Replacements in an antibody Fv against a TfoX N-terminal domain protein

The target is a TfoX N-terminal domain-containing protein from Micrococcales, possibly one domain of a longer chain.

Target sequence: MDAAGEELADRVRALLTFGGDVEEKRMFGTRAFLVDGHILVGARSGGVLLVRVQEENGAALVTRPGVATAVMGPRTMGTGWLDVSPSATADDEALAFWLDVAREDASGLH

Starting design, an antibody Fv, heavy chain (H:) and light chain (L:), each numbered sequentially: VH: QVQLQQSGPELEKPGASVKISCKASGYSITVGSMNWVKQSHGKSLEWIGLIYPVFDFVSYNQKFRGKATLTVDKSSSTAYMDLLSLTSEDSAVYFCARGQSVYDPEEYWGSGTPVTVSS VL: DIELTQSPAIMSASPGEKVTMTCSASSSVKRIHWYQQKSGTSPKRWIYDTSKLASGVPGRFSGSGSGNSYSLTISSVEAEDDATYYCQQRSFKSLTFGSGTKVEIK

Predicted starting complex, target first:
């Protein structure tokens, strides 16, 4: 993962304040942050934030500037997975918003 | 150290509008969300809506769409709620509330702004 | 959207009694928060993340539950526990409060 991705990962780590068990896993081009075995967010190469959400919430957010459905290899994912550009997470308040969105906020996440 | 200071009591006539303020100190108002809650006399808490100032992201309880408008003035660290077209049913105490960090439920509450709508 | 139903709506207890109140969600949720409100005051965060006590909350309070069913228990009530208790579920874009349980200490 490039320097921009590692810097984003450091910022995510500093802002995540669960009362317990956030696990980090390194994957190709991604530093994933997990709660109870499920990906919450990931820091990707180029400083892109991967955000896992309920599809309905993702559909509501995907039209915002700097937000798109995630692309995993040749496949574009559904609105349950968002890629958020560096410009949309430029300051810590903006990054914190996306971490709040990613928090398990409703039943139904698999 | 975190404080939410709300504007004082309002007495208004039906059909008027009112703007309630909630001034934040001891933290950056752009972190997280600010929530507004209604409590009519002797009744339960009723969530009105929230705002994330960083993106001007606003979400309303369906019941209050068209009734309430939420804004934030970042330079004065003040959140506002406008109540439109007041009726006697809008008579209540209105609270602002927020958490200390991104994932905390509402730890900090204003003392409430009484609004009375009378003929 | 999720509805939270609290029961009982009102209960009376004598000092030293164990009190349990429930919060039922219309669909499964990951966690519930509890607030205490005394007459004429703002609500206070009391229990968060289902079972964690807020700062200054006496150890006689506990929270538990999962899925659709959650509870707040006071192991041995005291006069200062006379209040209304509200459960809450939240997401990044919404909050839901329960109807409240009023506890009257005799």
């Amino acid at each position: 993962m490039d320097a921009a991705g590692e810097e984003l990962a450091d910022r995510v780590r500093a802002l995540l304040t669960f009362g317990g068990d956030v696990e980090e896993k390194r994957m190709f081009g991604t530093r994933a942050f997990l709660v109870d075995g499920h990906i919450l967010v990931g820091a990707r190469s180029g400083g892109v934030l991967l955000v896992r959400v309920q599809e309905e919430n993702g559909a509501a957010l995907v039209t915002r500037p700097g937000v798109a459905t995630a692309v995993m290899g040749p496949r574009t994912m559904g609105t349950g997975w968002l890629d958020v550009s560096p410009s949309a997470t430029a300051d810590d308040e903006a990054l914190a918003f996306w971490l709040d969105v990613a928090r398990e906020d409703a039943s139904g996440l698999h | 150290q975190v404080q939410l200071q709300q504007s004082g009591p309002e007495l208004e006539k039906p059909g008027a509008s009112v703007k309630i303020s909630c001034k934040a100190s001891g933290y950056s108002i752009t972190v997280g969300s600010m929530n507004w809650v209604k409590q009519s006399h002797g009744k339960s808490l009723e969530w009105i809506g929230l705002i994330y100032p960083v993106f001007d992201f606003v979400s309303y309880n369906q019941k209050f769409r068209g009734k309430a408008t939420l804004t934030v003035d970042k330079s004065s660290s003040t959140a506002y709620m406008d109540l439109l077209s007041l009726t006697s049913e809008d008579s209540a105490v209105y609270f602002c509330a927020r958490g200390q960090s991104v994932y905390d439920p509402e730890e900090y509450w204003g003392s409430g702004t009484p609004v009375t709508v009378s003929s | 959207d999720i509805e939270l139903t609290q029961s009982p709506a009102i209960m009376s207890a004598s000092p030293g009694e164990k009190v349990t109140m429930t919060c039922s969600a219309s669909s499964s949720v990951k966690r519930i928060h509890w607030y205490q409100q005394k007459s004429g005051t703002s609500p206070k965060r009391w229990i968060y993340d289902t079972s964690k006590l807020a700062s200054g909350v006496p150890g006689r309070f506990s929270g538990s539950g999962s899925g659709n069913s959650y509870s707040l228990t006071i192991s041995s009530v005291e006069a200062e526990d006379d209040a209304t208790y509200y459960c809450q579920q939240r997401s990044f874009k919404s909050l839901t409060f329960g109807s409240g349980t009023k506890v009257e200490i005799k």

All structures and binding outcomes here are computed, not measured in an experiment.

1. Q: H:S28 lies in CDR-H1 and only grazes the target's E93. L:S91, in CDR-L3, has no lasting contact with the target. Would you keep the variant with H:S28D and L:S91I together, or drop it?

A: Drop it; predicted binding suffers, and the starting design remains the best design so far. The model gives no dependable placement for either new side chain, so there are no new contacts to read. One possible reason is charge, since D28 would put an acid near the acidic E93. The two replacements are not separated, so the share of L:S91I is unknown.

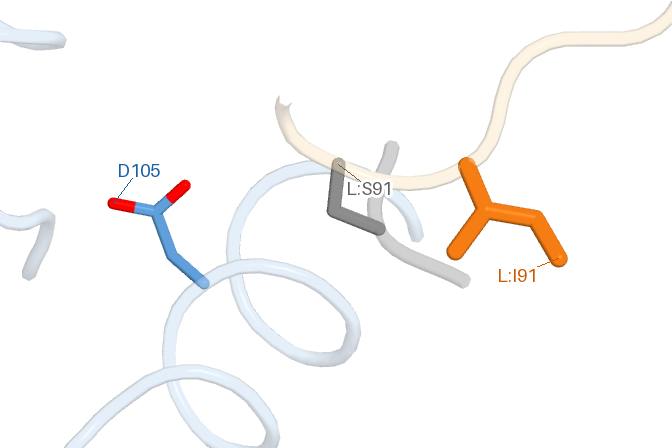
Close-up of L:S91I near target D105, with the old side chain in gray, the new one in orange and the target's residue in blue. Dashes in these pictures mark polar contacts in a single prediction; a bond that most other predictions lack is treated as absent in the text.

2. Q: H:Y52, in CDR-H2, rests against the target's F97 and hydrogen-bonds to its D100. Would H:Y52L hurt how this binder sticks to the target?

A: Yes, it's predicted to hurt, and H:Y52 stays. No reliable pose comes with the variant. Leucine is nonpolar but has neither an aromatic ring to set against F97 nor a polar group to offer D100, which probably explains the loss.

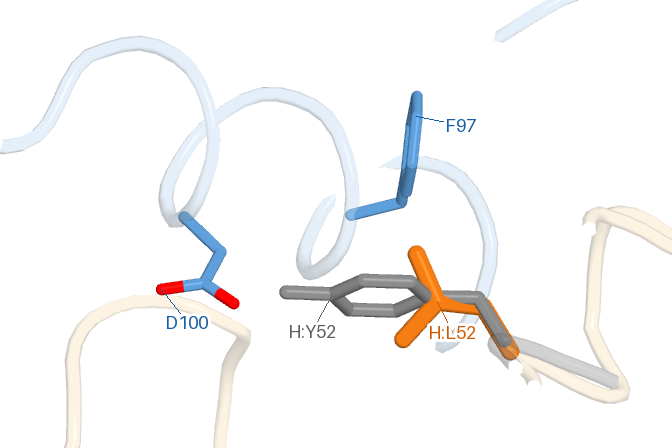
Close-up of H:Y52L, laid onto the earlier design's pose, with target F97 and D100.

3. Q: L:S27, in CDR-L1, and L:S91, in CDR-L3, both lack a steady contact with the target. Please excuse the basic question, but what do L:S27R and L:S91M, made together, do to affinity for the target?

A: They reduce it, by prediction, so both serines stay. The model does not settle on a pose, and the contacts cannot explain the result. Both new side chains are much larger than serine, but which one does the harm, or whether both do, is left open.

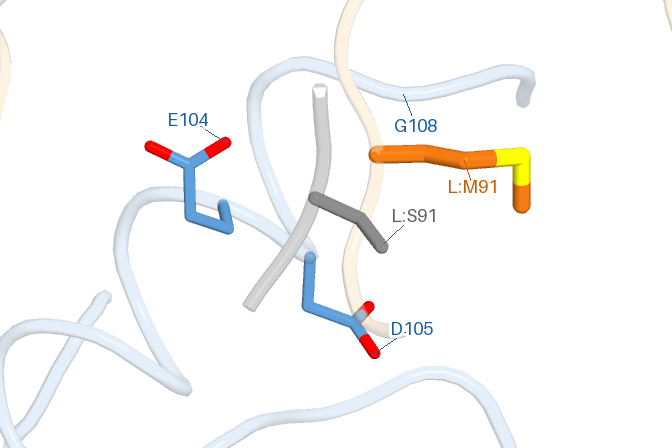
Close-up of L:S91M with target E104, D105 and G108.

4. Q: H:Y103, in CDR-H3, touches the target's L16, F18, L99, D100 and R103. Its side chain hydrogen-bonds to the backbone of L99, and its own backbone hydrogen-bonds to R103. If it isn't too much trouble, could you let me know whether H:Y103G is likely to hurt the interaction with the target?

A: No, it should actually help: the variant is predicted to bind better and becomes the best design so far. G103 keeps only a backbone hydrogen bond, now to target D100. Nearby, L:F92 moves its contact from D100 to D105. So many lost contacts would suggest the opposite result; perhaps the bulky tyrosine fits poorly here despite all it touches.

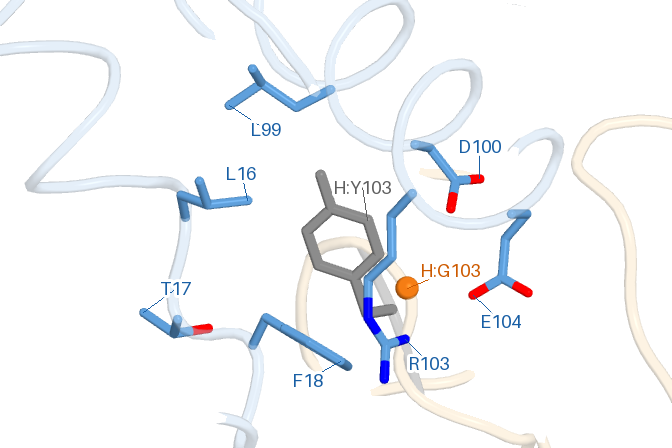
Close-up of H:Y103G with target L16, T17, F18, L99, D100, R103 and E104.

5. Q: H:G103 now offers its backbone to the target's D100, and L:K30, in CDR-L1, lies against S107. Does the variant with H:G103N and L:K30H enhance binding of the binder to the target?

A: No, it is predicted to reduce binding, and G103 and K30 are kept. N103 sits against target R103 and no longer bonds to D100. H30 still touches S107 and adds a backbone-to-backbone hydrogen bond there. Elsewhere, H:V102 loses its contact with L99, and L:R31 its hydrogen bond to S107. The lost D100 bond may matter, but the two replacements come as a pair and cannot be told apart.

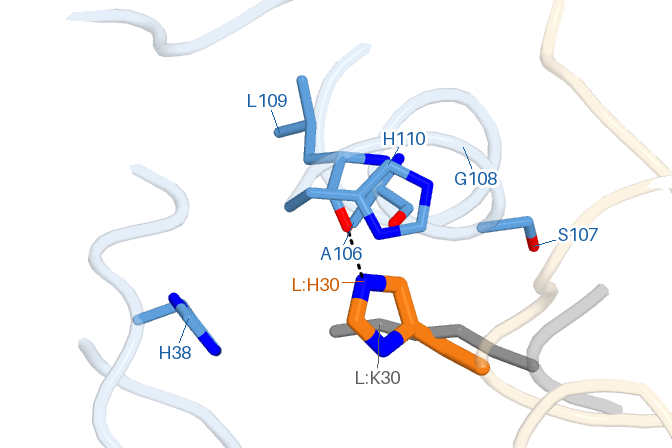
Close-up of L:K30H with target H38, A106, S107, G108, L109 and H110.

6. Q: H:F57, in CDR-H2, packs against the target's F97. Would you keep the H:F57G variant or drop it?

A: Drop it; binding is predicted to suffer badly, and F57 stays. The variant has no trustworthy pose. Glycine has no side chain to cover F97, so a loss of nonpolar contact is the likely reason.

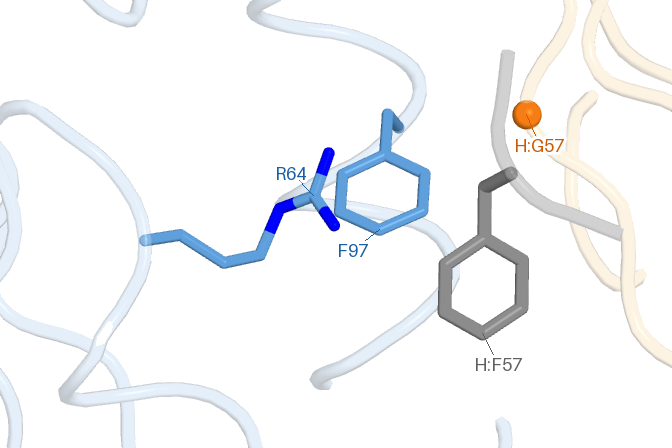
Close-up of H:F57G, laid onto the earlier design's pose, with target R64 and F97.

7. Q: In the best design so far, H:Y52 packs on the target's F97 and D100 and hydrogen-bonds to D100. Would H:Y52N hurt how this binder sticks to the target?

A: Yes, it's predicted to hurt a great deal, so the tyrosine remains. Again the model finds no firm pose. Asparagine is polar, as leucine is not, yet both do worse than tyrosine. What they share is the missing aromatic ring, which is probably what F97 needs.

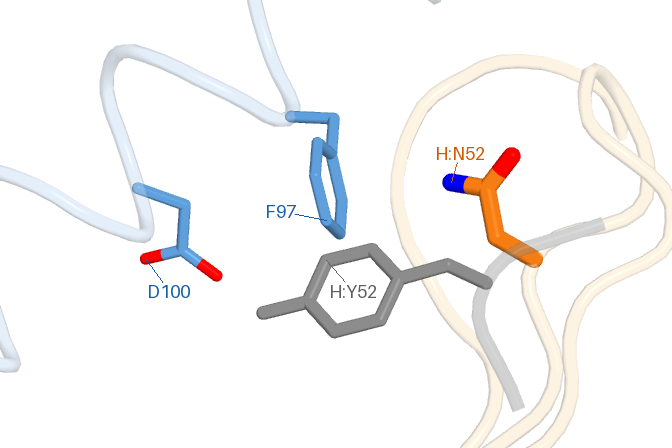
Close-up of H:Y52N, laid onto the earlier design's pose, with target F97 and D100.

8. Q: H:F57 still rests on the target's F97. Please excuse the basic question, but what does H:F57H do to affinity for the target?

A: It reduces it sharply, by prediction, and F57 is kept. There is no confident placement to inspect. Histidine is aromatic but smaller and more polar than phenylalanine, so a ring alone does not seem to be enough beside F97; the site appears to want a greasy one.

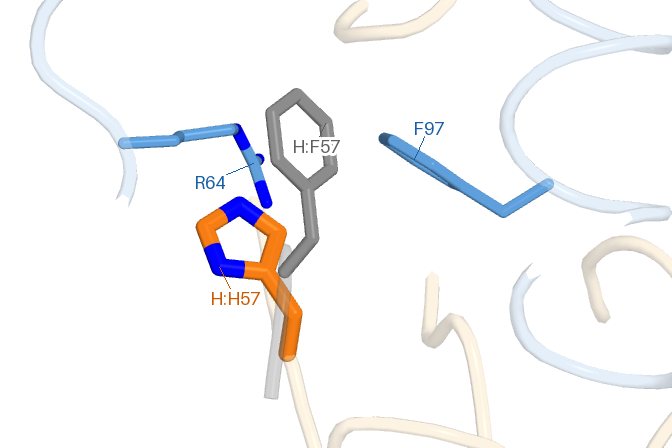
Close-up of H:F57H with target R64 and F97.

9. Q: L:D49, in CDR-L2, forms a salt bridge with the target's R103. If it isn't too much trouble, could you let me know whether L:D49V is likely to hurt the interaction with the target?

A: No, it should actually help: predicted binding improves, and V49 is carried forward. V49 itself has no steady contact with the target. Elsewhere, H:V102 gains a contact with L15 and L:K30 one with L109, while L:R31 loses its hydrogen bond to S107. The contacts do not clearly explain why giving up a salt bridge pays off.

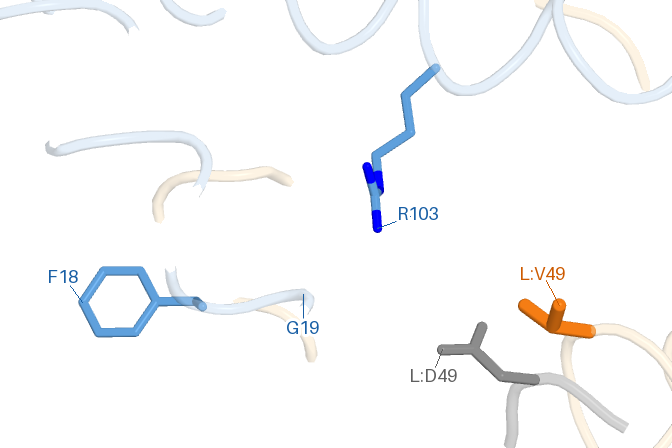
Close-up of L:D49V with target F18, G19 and R103.

10. Q: L:R90, in CDR-L3, packs on the target's E104 and forms a salt bridge with it, while its backbone hydrogen-bonds to S107. Does the L:R90L variant enhance binding of the binder to the target?

A: No, it is predicted to reduce binding severely, and R90 stays. The variant has no settled pose. Leucine carries no charge and cannot answer the acidic E104, which is the likely reason.

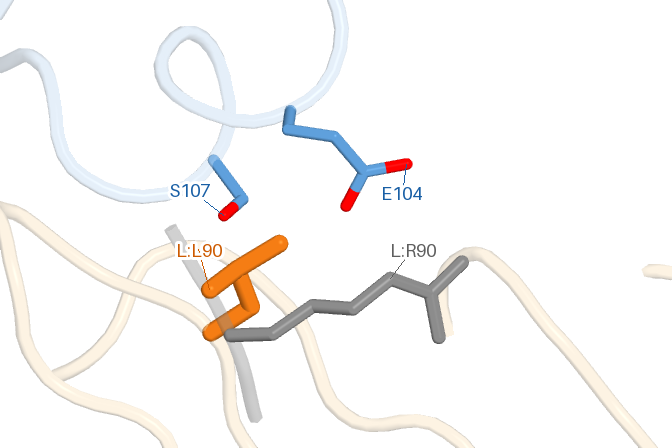
Close-up of L:R90L, laid onto the earlier design's pose, with target E104 and S107.

11. Q: H:V31, in CDR-H1, has no steady contact with the target at this stage. H:F55, in CDR-H2, packs on R64, A94 and F97, and its backbone hydrogen-bonds to R64. Would you keep the variant with H:V31K and H:F55M, or drop it?

A: Keep it; binding is predicted to improve, and both replacements are carried forward. K31 still makes no steady contact. M55 keeps the backbone bond to R64 and its packing on A94 and F97, but gives up the packing on R64. Methionine is nonpolar too, so it plausibly still suits A94 and F97. Neither replacement can claim the gain alone.

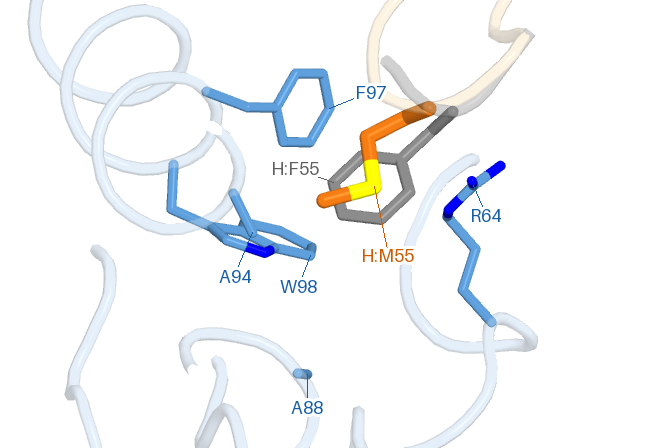
Close-up of H:F55M with target R64, A88, A94, F97 and W98.

12. Q: H:G103 brushes lightly against the target's L15 and F18. Would H:G103L hurt how this binder sticks to the target?

A: Yes, it's predicted to hurt severely, so the glycine is retained. L103 packs on L16, F18 and R103, but the whole binder shifts. H:K31 and the backbone of H:G32 reach E93, and H:F57 meets F97. In exchange, H:T30 loses its bond to E93, H:S101 its bond to D100, and H:V54 its contact with F97. The added bulk probably forces this shift, in keeping with the gain seen when tyrosine gives way to glycine.

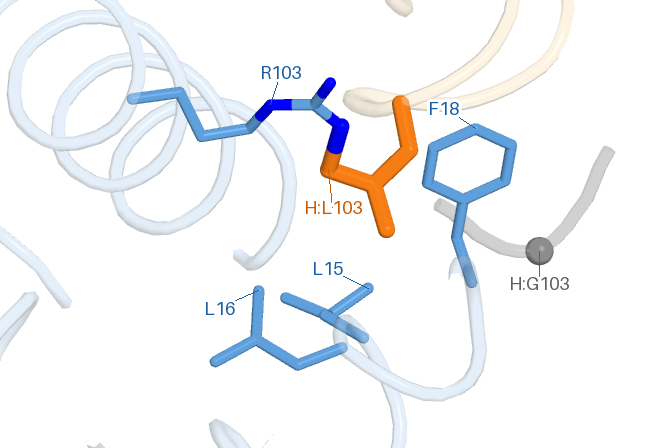
Close-up of H:G103L, with the old binder laid onto the new pose, and target L15, L16, F18 and R103.

13. Q: L:R31, in CDR-L1, forms a salt bridge with the target's D36 and packs on S107. L:V49 has no steady contact. Please excuse the basic question, but what do L:R31Y and L:V49D, made together, do to affinity for the target?

A: They raise it, by prediction, and both are carried forward. Y31 hydrogen-bonds to D36 and still packs on S107, so a polar, uncharged partner seems acceptable there. D49, the residue of the starting design, returns without a steady contact. The gain belongs to the pair, not to either one.

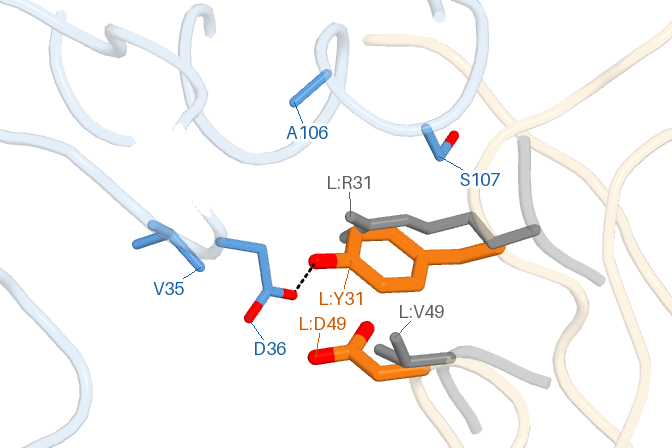
Close-up of L:R31Y and L:V49D with target V35, D36, A106 and S107.

14. Q: H:Q100, in CDR-H3, hydrogen-bonds to the target's E104, and L:S91 now hydrogen-bonds to N57. If it isn't too much trouble, could you let me know whether H:Q100W and L:S91N together are likely to hurt the interaction with the target?

A: Yes, they likely hurt it, so Q100 and S91 remain. W100 keeps the bond to E104 and also packs on it. N91 packs on D105 but loses N57, and H:F57 loses its contact with L61. The missing N57 bond may contribute, though the pair leaves the cause unsettled.

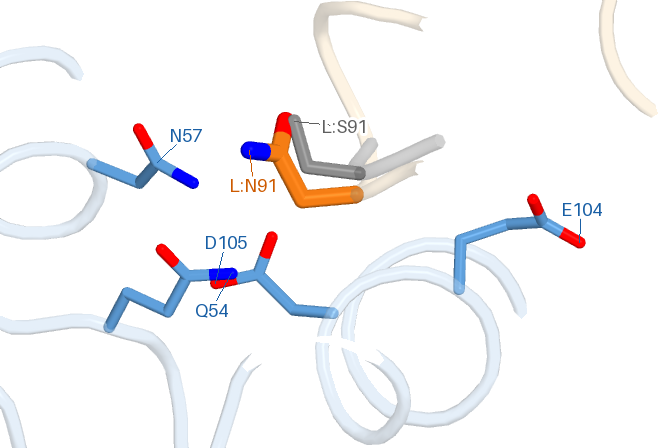
Close-up of L:S91N with target Q54, N57, E104 and D105.

15. Q: L:S91 hydrogen-bonds to the target's N57. Does the L:S91Y variant, made alone, enhance binding of the binder to the target?

A: No, it is predicted to reduce binding, and the serine stays. Y91 packs on Q54, D105 and G108 but drops the N57 bond. Contacts also appear between H:M55 and R64, L:K30 and L109, and L:Y31 and A106, while H:F57 loses L61 and H:Q100 loses its bond to E104. Tyrosine is probably too large to take serine's place without disturbing its neighbors.

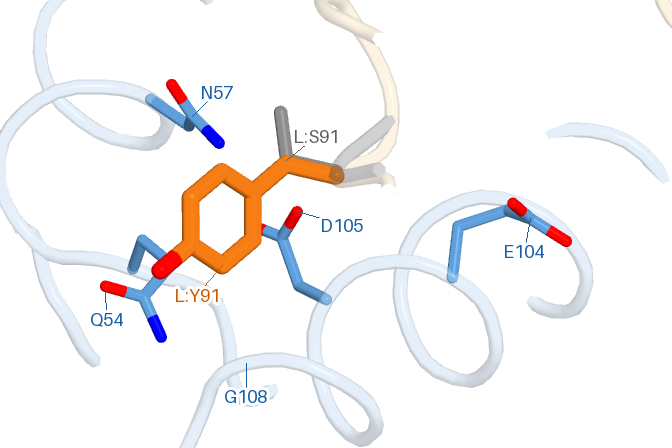
Close-up of L:S91Y with target Q54, N57, E104, D105 and G108.

16. Q: L:F92, in CDR-L3, packs on the target's N57, L61, V101 and D105, and its backbone hydrogen-bonds to D105. Would you keep the L:F92Y variant or drop it?

A: Drop it; predicted binding suffers, and F92 stays. Y92 packs only on D105, without the backbone bond. H:Y52 gains V101 and H:F57 gains F97, but H:Q100 loses its bond to E104, and L:K93 its contacts with N57 and A60. The extra hydroxyl makes tyrosine more polar, which probably suits L61 and V101 less well.

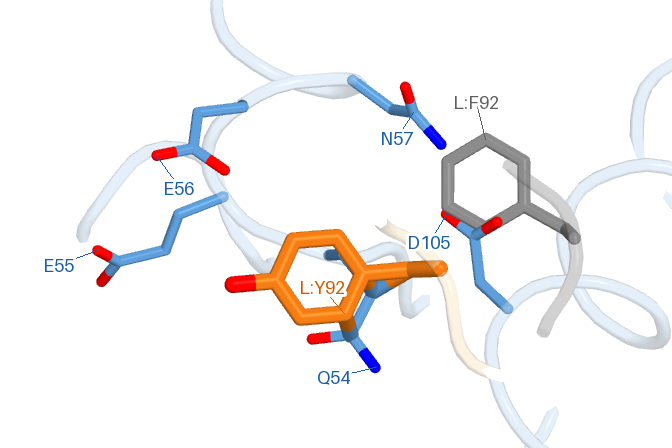
Close-up of L:F92Y, with the old binder laid onto the new pose, and target Q54, E55, E56, N57 and D105.

The best design overall is the one with L:R31Y and L:V49D. It differs from the starting design by H:V31K, H:F55M, H:Y103G and L:R31Y, and is predicted to bind far better.

Sequence of the best design overall: VH: QVQLQQSGPELEKPGASVKISCKASGYSITKGSMNWVKQSHGKSLEWIGLIYPVMDFVSYNQKFRGKATLTVDKSSSTAYMDLLSLTSEDSAVYFCARGQSVGDPEEYWGSGTPVTVSS VL: DIELTQSPAIMSASPGEKVTMTCSASSSVKYIHWYQQKSGTSPKRWIYDTSKLASGVPGRFSGSGSGNSYSLTISSVEAEDDATYYCQQRSFKSLTFGSGTKVEIK

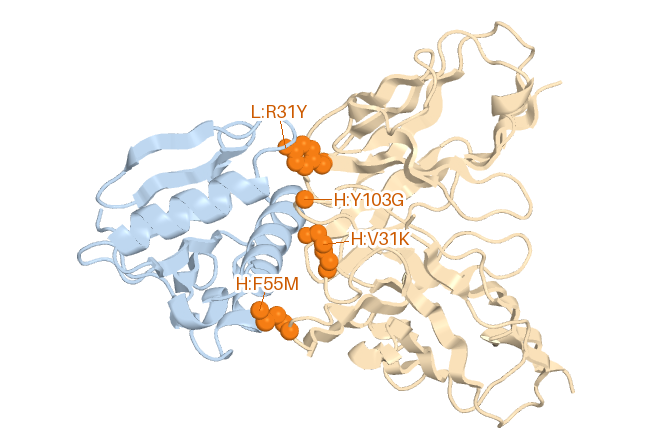
The whole final complex, with the target in pale blue, the binder in pale orange and the side chains that differ from the start as orange spheres.

What this target wants from a binder, as far as the predictions show, is a greasy heavy-chain surface beside a more polar light-chain one. Around the target's F97, they favor tyrosine at H:52 and phenylalanine at H:57; the smaller or more polar side chains tried there all do worse. Methionine is accepted at H:55, though it is tested only alongside H:V31K. At H:103 they favor glycine: tyrosine and leucine do worse, as does asparagine in a pair.

On the light chain, they favor keeping the positive charge of R90 for the acidic E104, and phenylalanine rather than tyrosine at position 92. Serine at 91 outdoes every alternative, though only tyrosine is tried there alone. Tyrosine at 31 can serve D36, but its own share of the gain is unproven. Position 49 looks tolerant, since both valine and aspartate appear in improved designs. The things to avoid are bulk at H:103 and L:91, lost aromatic cover over F97, and a lost charge opposite E104.